The target is a 4Fe-4S ferredoxin-type domain-containing protein from Bacillota.

Target sequence: MNKQKGFLINLDKCIGCKGCEMACQNEHRLLEKRRRKITGFDDRQRDVSGFISMACNHCESPACIAVCPKHCFKKRRNGIVFHDALHCSGCKSCVGACPFGAPKYITITGKVDKCNMCAERLEHGLQPACTSSCITGALSLINLSANENMYCRLPANIKMAQFTKPSVRFILPNKPKQYWLKADKSGEEGLT

Starting binder: GIKRDLEEIAELMLEIGYSPEMVRGMVKDVKKAVDELPTLEEKQRRLMKAKITLQFIKRLLNQ

The predicted pose of the binder on its target:
């Protein structure tokens, strides 16, 4: 049975401790770039702020698969988008094509790297390193087909590309009486 | 107890280098996440995970 896995990100629970970043760095011995990164957000109009932990979204229609000339990206039946670094030429086409910036070029290897949902850990019945380290449970892994209507596809006031059909879901933070997703700042750069 | 565990978590956060203001907010949110859990066993597991994760962060920063 083909079941799409995805990260669930509870924006109301994330405390910004970066345990998920450090666990990912340690598990995969990452030296140069990070697969998972916490960024802050602040919506002064709604008086809501917090943190969001993002990595590869293991999309249903991945731009990285579409553009790779060496066909190094493959989508597995559980929904994981894999990168075969052995055949990667380092051309960076995927770096430019991914709207989330998930593939990273690694100068030391001359190849691209990205989150693989900790596939090896999953094969041994373990959680991904990032979700296993999460202090509040803000970051977890779910089966999307079983939870299709329970969670938001967009984080609050943060724009996020949808054309790749990202396999990430959100629980929005509690809001004052007039909380809604607005595009009034849609022409600005993303969060920094 | 749960209160003692939260105090240990706060101490670990301070040792890692978070400001006292940040630690107060972080511990409040950890307590909220623990309070949502239905059983004492689940609460205890979450608190143990929090301490393990913070000890891990501390070790990595001291390398």

All structures here came from a model, and every effect on binding was predicted from them rather than measured.

The first candidate put serine in place of Thr53 and valine in place of Leu54, both in the binder's third helix. Both original residues lay against the target's Ile135, and Thr53 also touched target Ser133 and hydrogen-bonded to its backbone. The modelled interaction became much weaker, so the starting design remained the template, the best design so far. No reliable bound arrangement emerged. Shortening both side chains may have left Ile135 poorly covered, though neither change can be blamed individually.

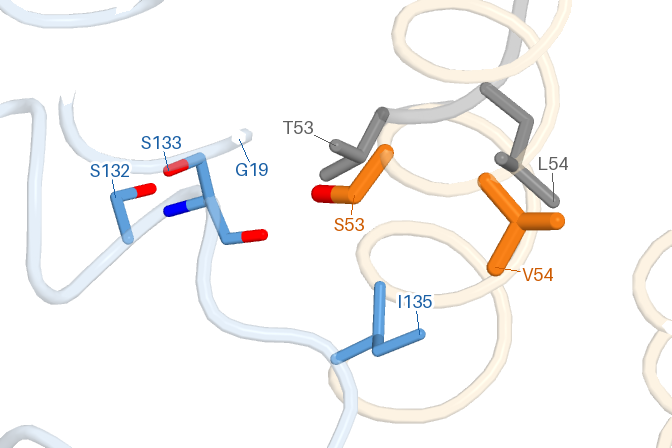
Serine for Thr53 and valine for Leu54 near target Ser133 and Ile135, with old side chains in gray, new ones in orange and target residues in blue. Only one of the repeated predictions is pictured each time, with dashes for its possible hydrogen bonds; only those that persist from model to model count as bonds in the text.

Next came methionine in place of Ile57, a third-helix residue resting on the target's Gly19 and Met22. The modelled interaction grew stronger, and this candidate became the template. Methionine kept the same partners, so the contacts alone did not explain the gain. Its flexible, unbranched chain may have settled more easily against the target helix.

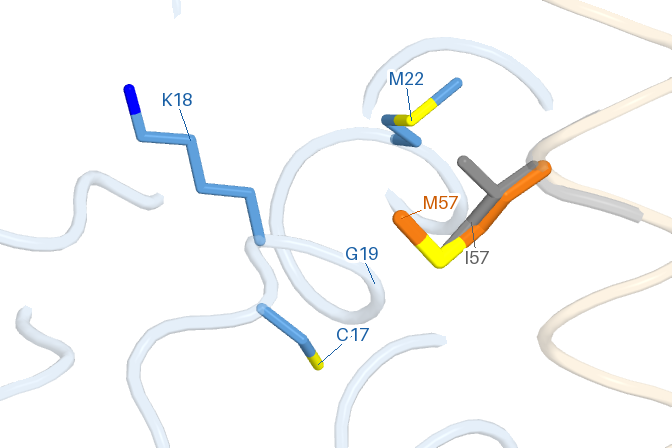
Methionine for Ile57 near target Gly19 and Met22, with the old binder laid onto the new pose.

Glycine was tried in place of Ala50, whose methyl group met the target's Ile135 from the third helix. By the model, this candidate was far less likely to bind. Glycine only grazed Ile135, and although the binder's Arg46 and Met57 found extra contacts, its Lys49 lost target Ser132 and its Phe56 lost target Ala23. Removing the methyl probably left a gap and loosened the helix.

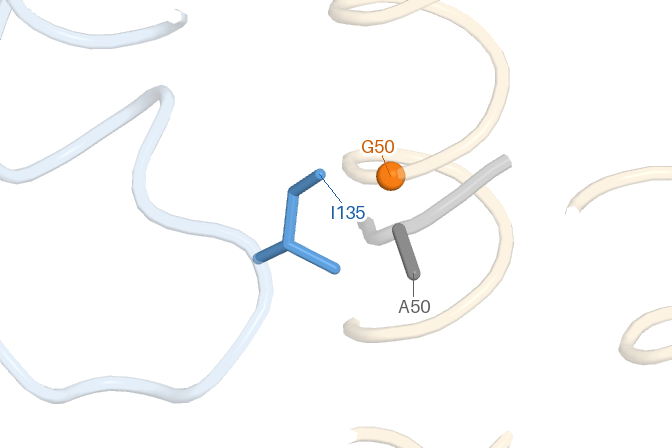
Glycine for Ala50 beside target Ile135.

Another candidate carried tyrosine in place of Arg46, which lay against the target's Thr136 and hydrogen-bonded to its backbone. The modelled interaction weakened sharply, and the binder could not be placed with confidence. A rigid ring presumably could not reproduce arginine's reach from the third helix to that loop.

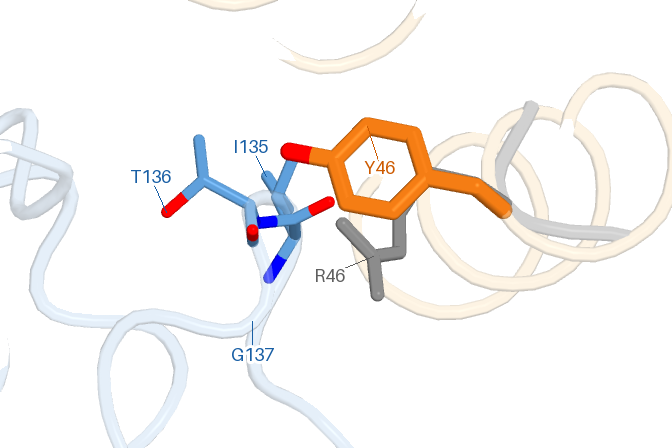
Tyrosine for Arg46 near target Ile135, Thr136 and Gly137, with the variant laid onto the earlier design's pose.

In the second helix, arginine went in place of Lys32, which only brushed the target's Asp12. The model judged this candidate more likely to bind, making it the new template. Arginine formed a salt bridge with Asp12 and a hydrogen bond to its backbone. Its broad guanidinium group may have gained enough there to offset the like charge of nearby target Lys177.

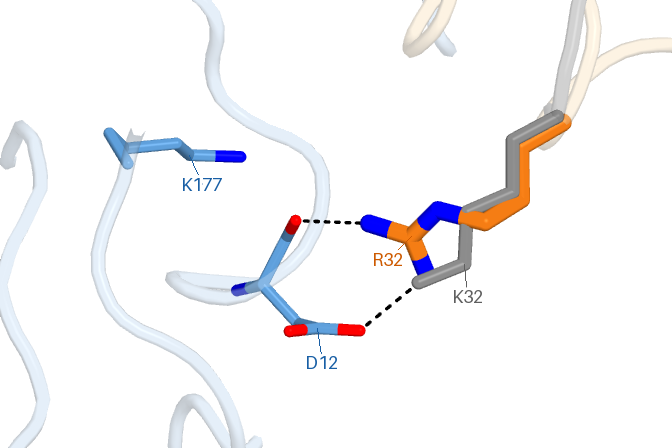
Arginine for Lys32 with target Asp12 and Lys177.

Threonine was then put in place of Ala50, the small residue facing the target's Ile135. A much weaker modelled interaction resulted. Threonine still touched Ile135, but the binder's Thr53 lost its hydrogen bond to target Ser133, and its Arg46 no longer lay against target Thr136. The branched side chain probably nudged the helix away from the loop, and it also brought a hydroxyl to a nonpolar contact.

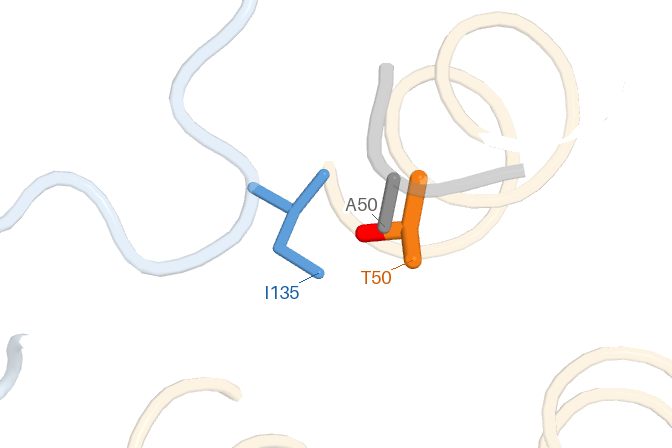
Threonine for Ala50 beside target Ile135.

The following candidate had lysine in place of Met26, a second-helix residue nestled against the target's Ile15, Cys17 and Tyr179. Its modelled chance of binding fell steeply, and no dependable complex was found. Lysine is similar in length, but burying its charge among these largely nonpolar neighbours was likely costly.

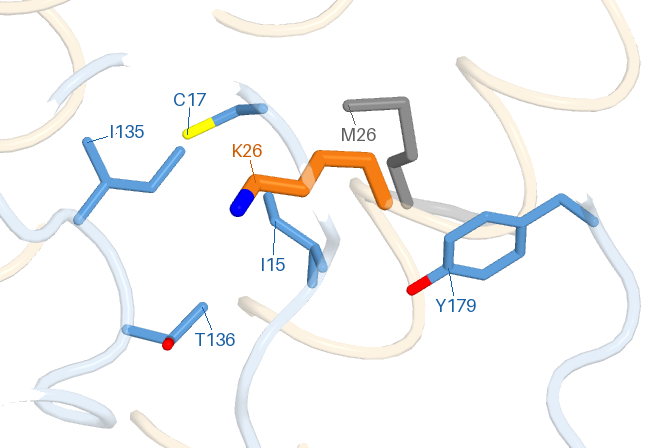
Lysine for Met26 near target Ile15, Cys17 and Tyr179, with the variant laid onto the earlier design's pose.

Near the end of the third helix, isoleucine went in place of Leu61, which touched the target's Met22. The modelled interaction was essentially unchanged, and the template was retained. Isoleucine kept that contact, suggesting that either branching pattern could supply the nonpolar surface needed here.

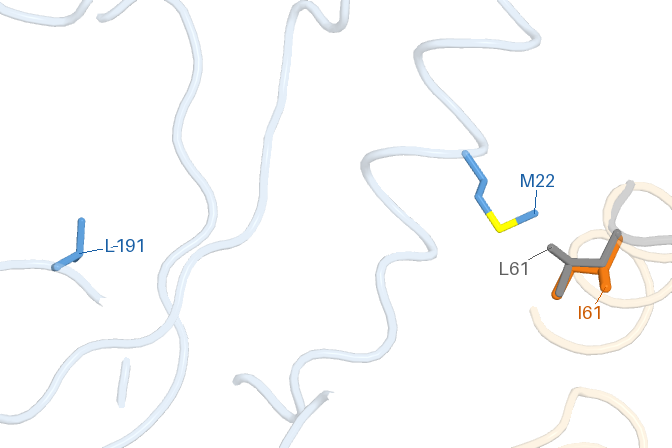
Isoleucine for Leu61 with target Met22 and Leu191.

Leucine in place of Ala50 put a larger hydrocarbon where the methyl met the target's Ile135. The model rated binding far less likely and gave no trustworthy placement for the binder. Taken with glycine and threonine, this suggested a space that needed filling but held little more than a methyl.

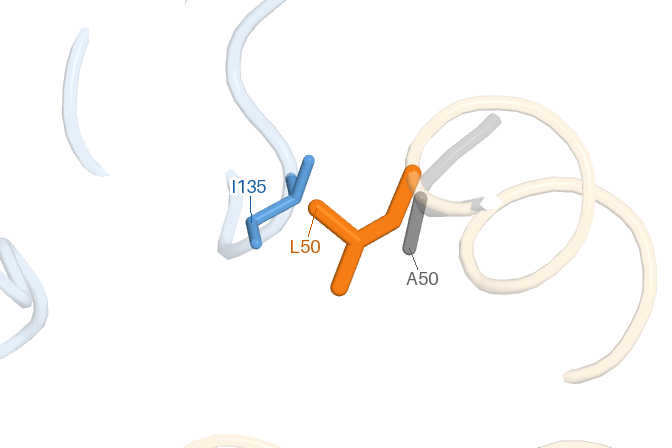
Leucine for Ala50 beside target Ile135, with the variant laid onto the earlier design's pose.

Histidine was tested in place of Arg46, the residue hydrogen-bonded to the backbone of the target's Thr136. The modelled interaction was much weaker. Histidine still touched Thr136, but bonded to the backbone of target Ile135 instead. As with tyrosine, a ring seemed a poor substitute for a long, flexible, positively charged donor, even though a hydrogen bond survived.

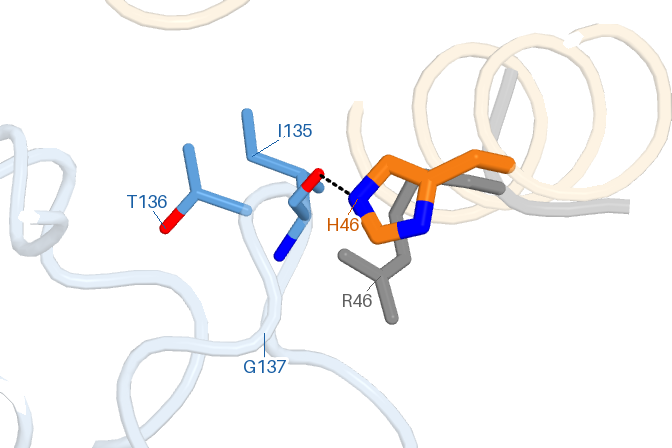
Histidine for Arg46 with target Ile135, Thr136 and Gly137.

A further candidate had aspartate in place of Lys49, which leaned on the target's Ser132 from the third helix. By the model, binding became far less likely. Aspartate held no lasting contact with the target, and the binder's Arg46 lost its packing against target Thr136. The short acid probably could not lie along this surface as lysine had, and the reversed charge may have added to the cost.

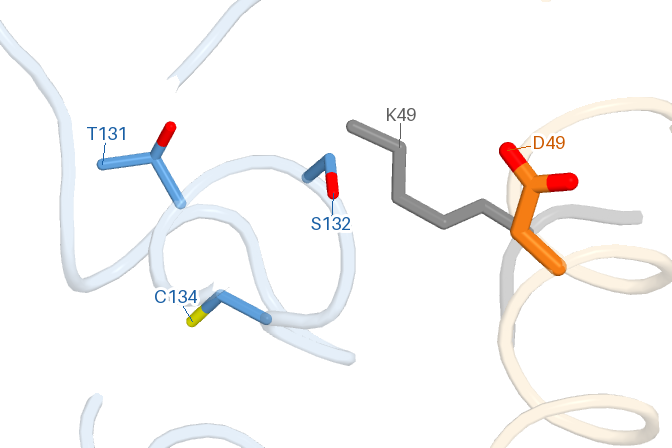
Aspartate for Lys49 near target Thr131, Ser132 and Cys134.

Phenylalanine was put in place of the binder's own Met22, a second-helix residue touching the target's Tyr179. The modelled interaction weakened greatly. The ring met target Phe51 instead, while the binder's Asp29 also lost Tyr179 and picked up target Ile15. The stiffer side chain may have disturbed the fit around Tyr179.

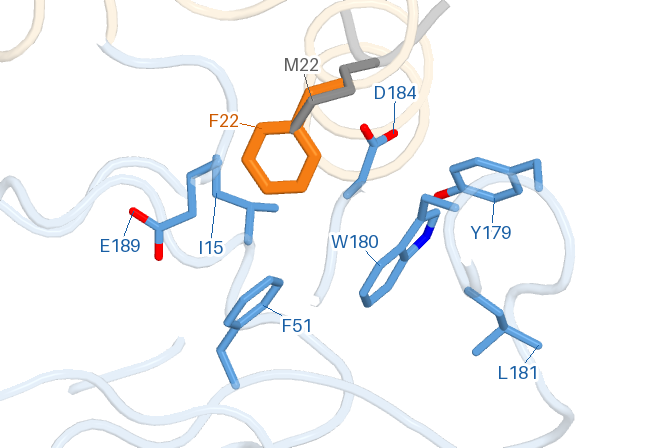
Phenylalanine for binder Met22 with target Phe51, Tyr179, Trp180 and Leu181.

One candidate paired arginine in place of Lys28, in the second helix, with glutamate in place of Gln44, in the third. Neither original residue had a consistent partner on the target. The modelled interaction got weaker. Arg28 reached the target's Glu189 and Glu44 made no steady contact, while the binder's Met22 lost target Tyr179. That loss may have mattered, but it could not be assigned to either change.

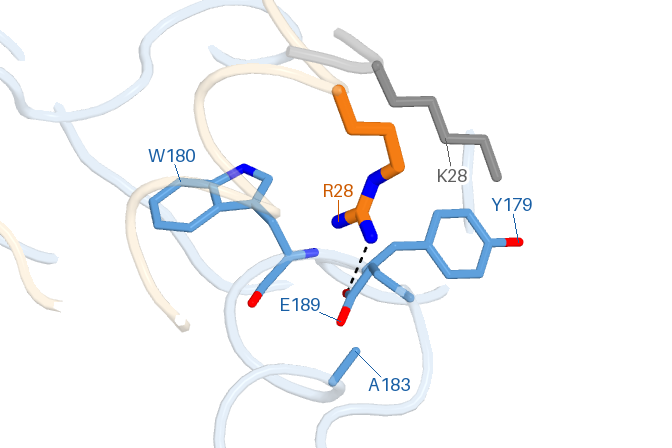
Arginine for Lys28 near target Tyr179, Trp180 and Glu189.

Arginine in place of Lys28 was also combined with methionine in place of Phe56, whose ring spanned the target's Met22, Ala23 and Asn26 from the third helix. This candidate was more likely to bind, by the model, and took over as the template. Arg28 had no regular partner, and Met56 kept target Met22 and Ala23 but not Asn26. A pliable chain may have suited that helix surface, but the contacts gave no clear explanation, and neither change was tested alone.

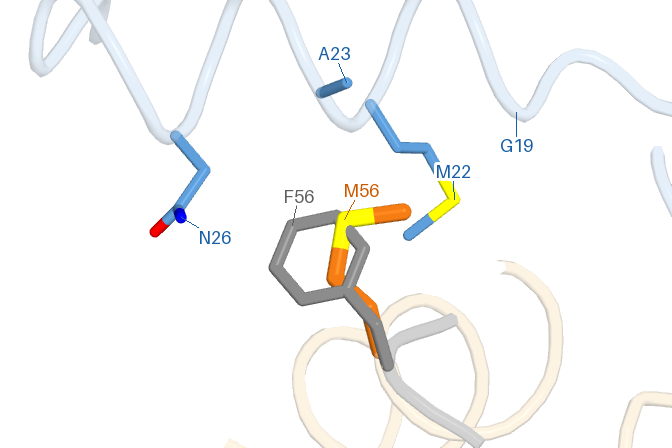
Methionine for Phe56 with target Gly19, Met22, Ala23 and Asn26.

Arginine then went in place of Ala33, which touched the target's Thr136 from the second helix, together with phenylalanine in place of Met57, which lay on target Gly19 and Met22. The modelled interaction became far weaker. Arg33 hydrogen-bonded to the backbone at target Thr131 and Cys134, but the binder shifted, with Phe57 landing on target Gly16 and Cys17. The binder's Tyr18 and Met26 lost their respective hydrogen bond and packing with Cys17. Added bulk at either position, or both, may have displaced the binder.

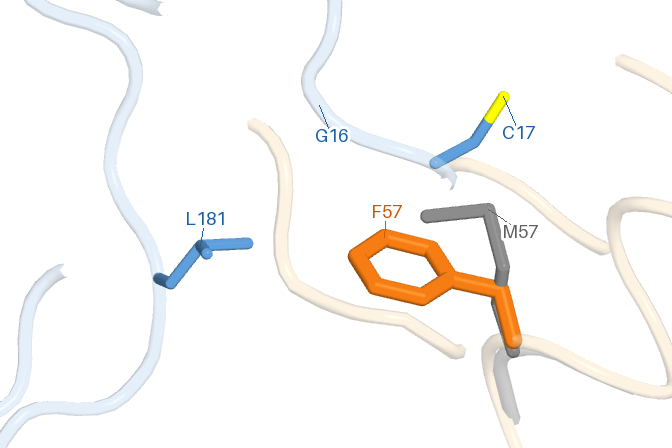
Phenylalanine for Met57 near target Gly16, Cys17 and Leu181, with the old binder laid onto the new pose.

Tyrosine was tried in place of Lys49, the residue resting on the target's Ser132. The model found this candidate less likely to bind. Like aspartate, tyrosine made no persistent target contact, suggesting that lysine's flexible reach or positive charge mattered more than size.

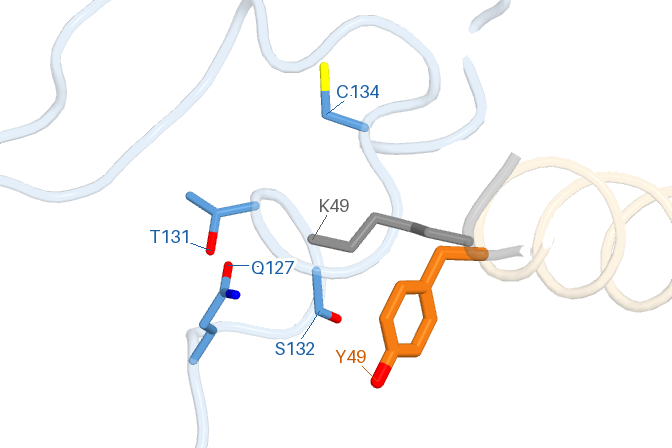
Tyrosine for Lys49 near target Gln127, Thr131, Ser132 and Cys134.

The best design overall carried arginine at positions 28 and 32 and methionine at 56 and 57. Its modelled interaction was much stronger than that of the starting binder, and its interface was predicted with confidence.

Final binder: GIKRDLEEIAELMLEIGYSPEMVRGMVRDVKRAVDELPTLEEKQRRLMKAKITLQMMKRLLNQ

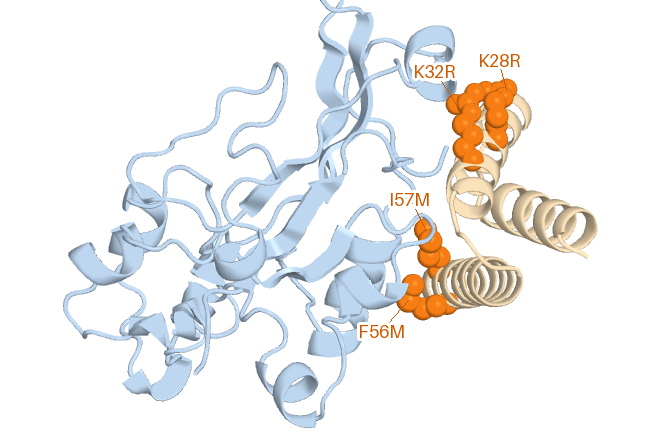
The final complex, with the target in pale blue, the binder in pale orange and side chains that differ from the start as orange spheres.

The predictions favored a close nonpolar fit around the target's Ile135, supplied by the binder's Val30, Ala50, Thr53 and Leu54, with alanine strongly preferred at 50. Along that stretch of the target, they favored long, flexible, basic side chains at binder positions 46 and 49. In the final model, Arg46 hydrogen-bonded to the backbone of target Cys134, and Thr53 to that of target Ser133.

The target helix bearing Gly19, Met22 and Ala23 was best served in the model by methionines at binder positions 56 and 57, with clearer evidence for 57, and by leucine or isoleucine at 61. The binder's Met22 and Met26 covered target Tyr179, with Met26 also meeting Ile15 and Cys17. Polar support came from binder Tyr18 at the Cys17 backbone, and from binder Asp29 and Glu36, paired with target Lys177 and Lys13. Arginine was favored at 32, although its salt bridge to target Asp12 was absent from the final model.

The predictions argued against lysine at binder position 26, phenylalanine at 22, rings at 46, aspartate or tyrosine at 49, and anything smaller or larger than alanine at 50. They also disfavored shortening 53 and 54 together, or enlarging 33 and 57 together, even when the added bulk brought new hydrogen bonds.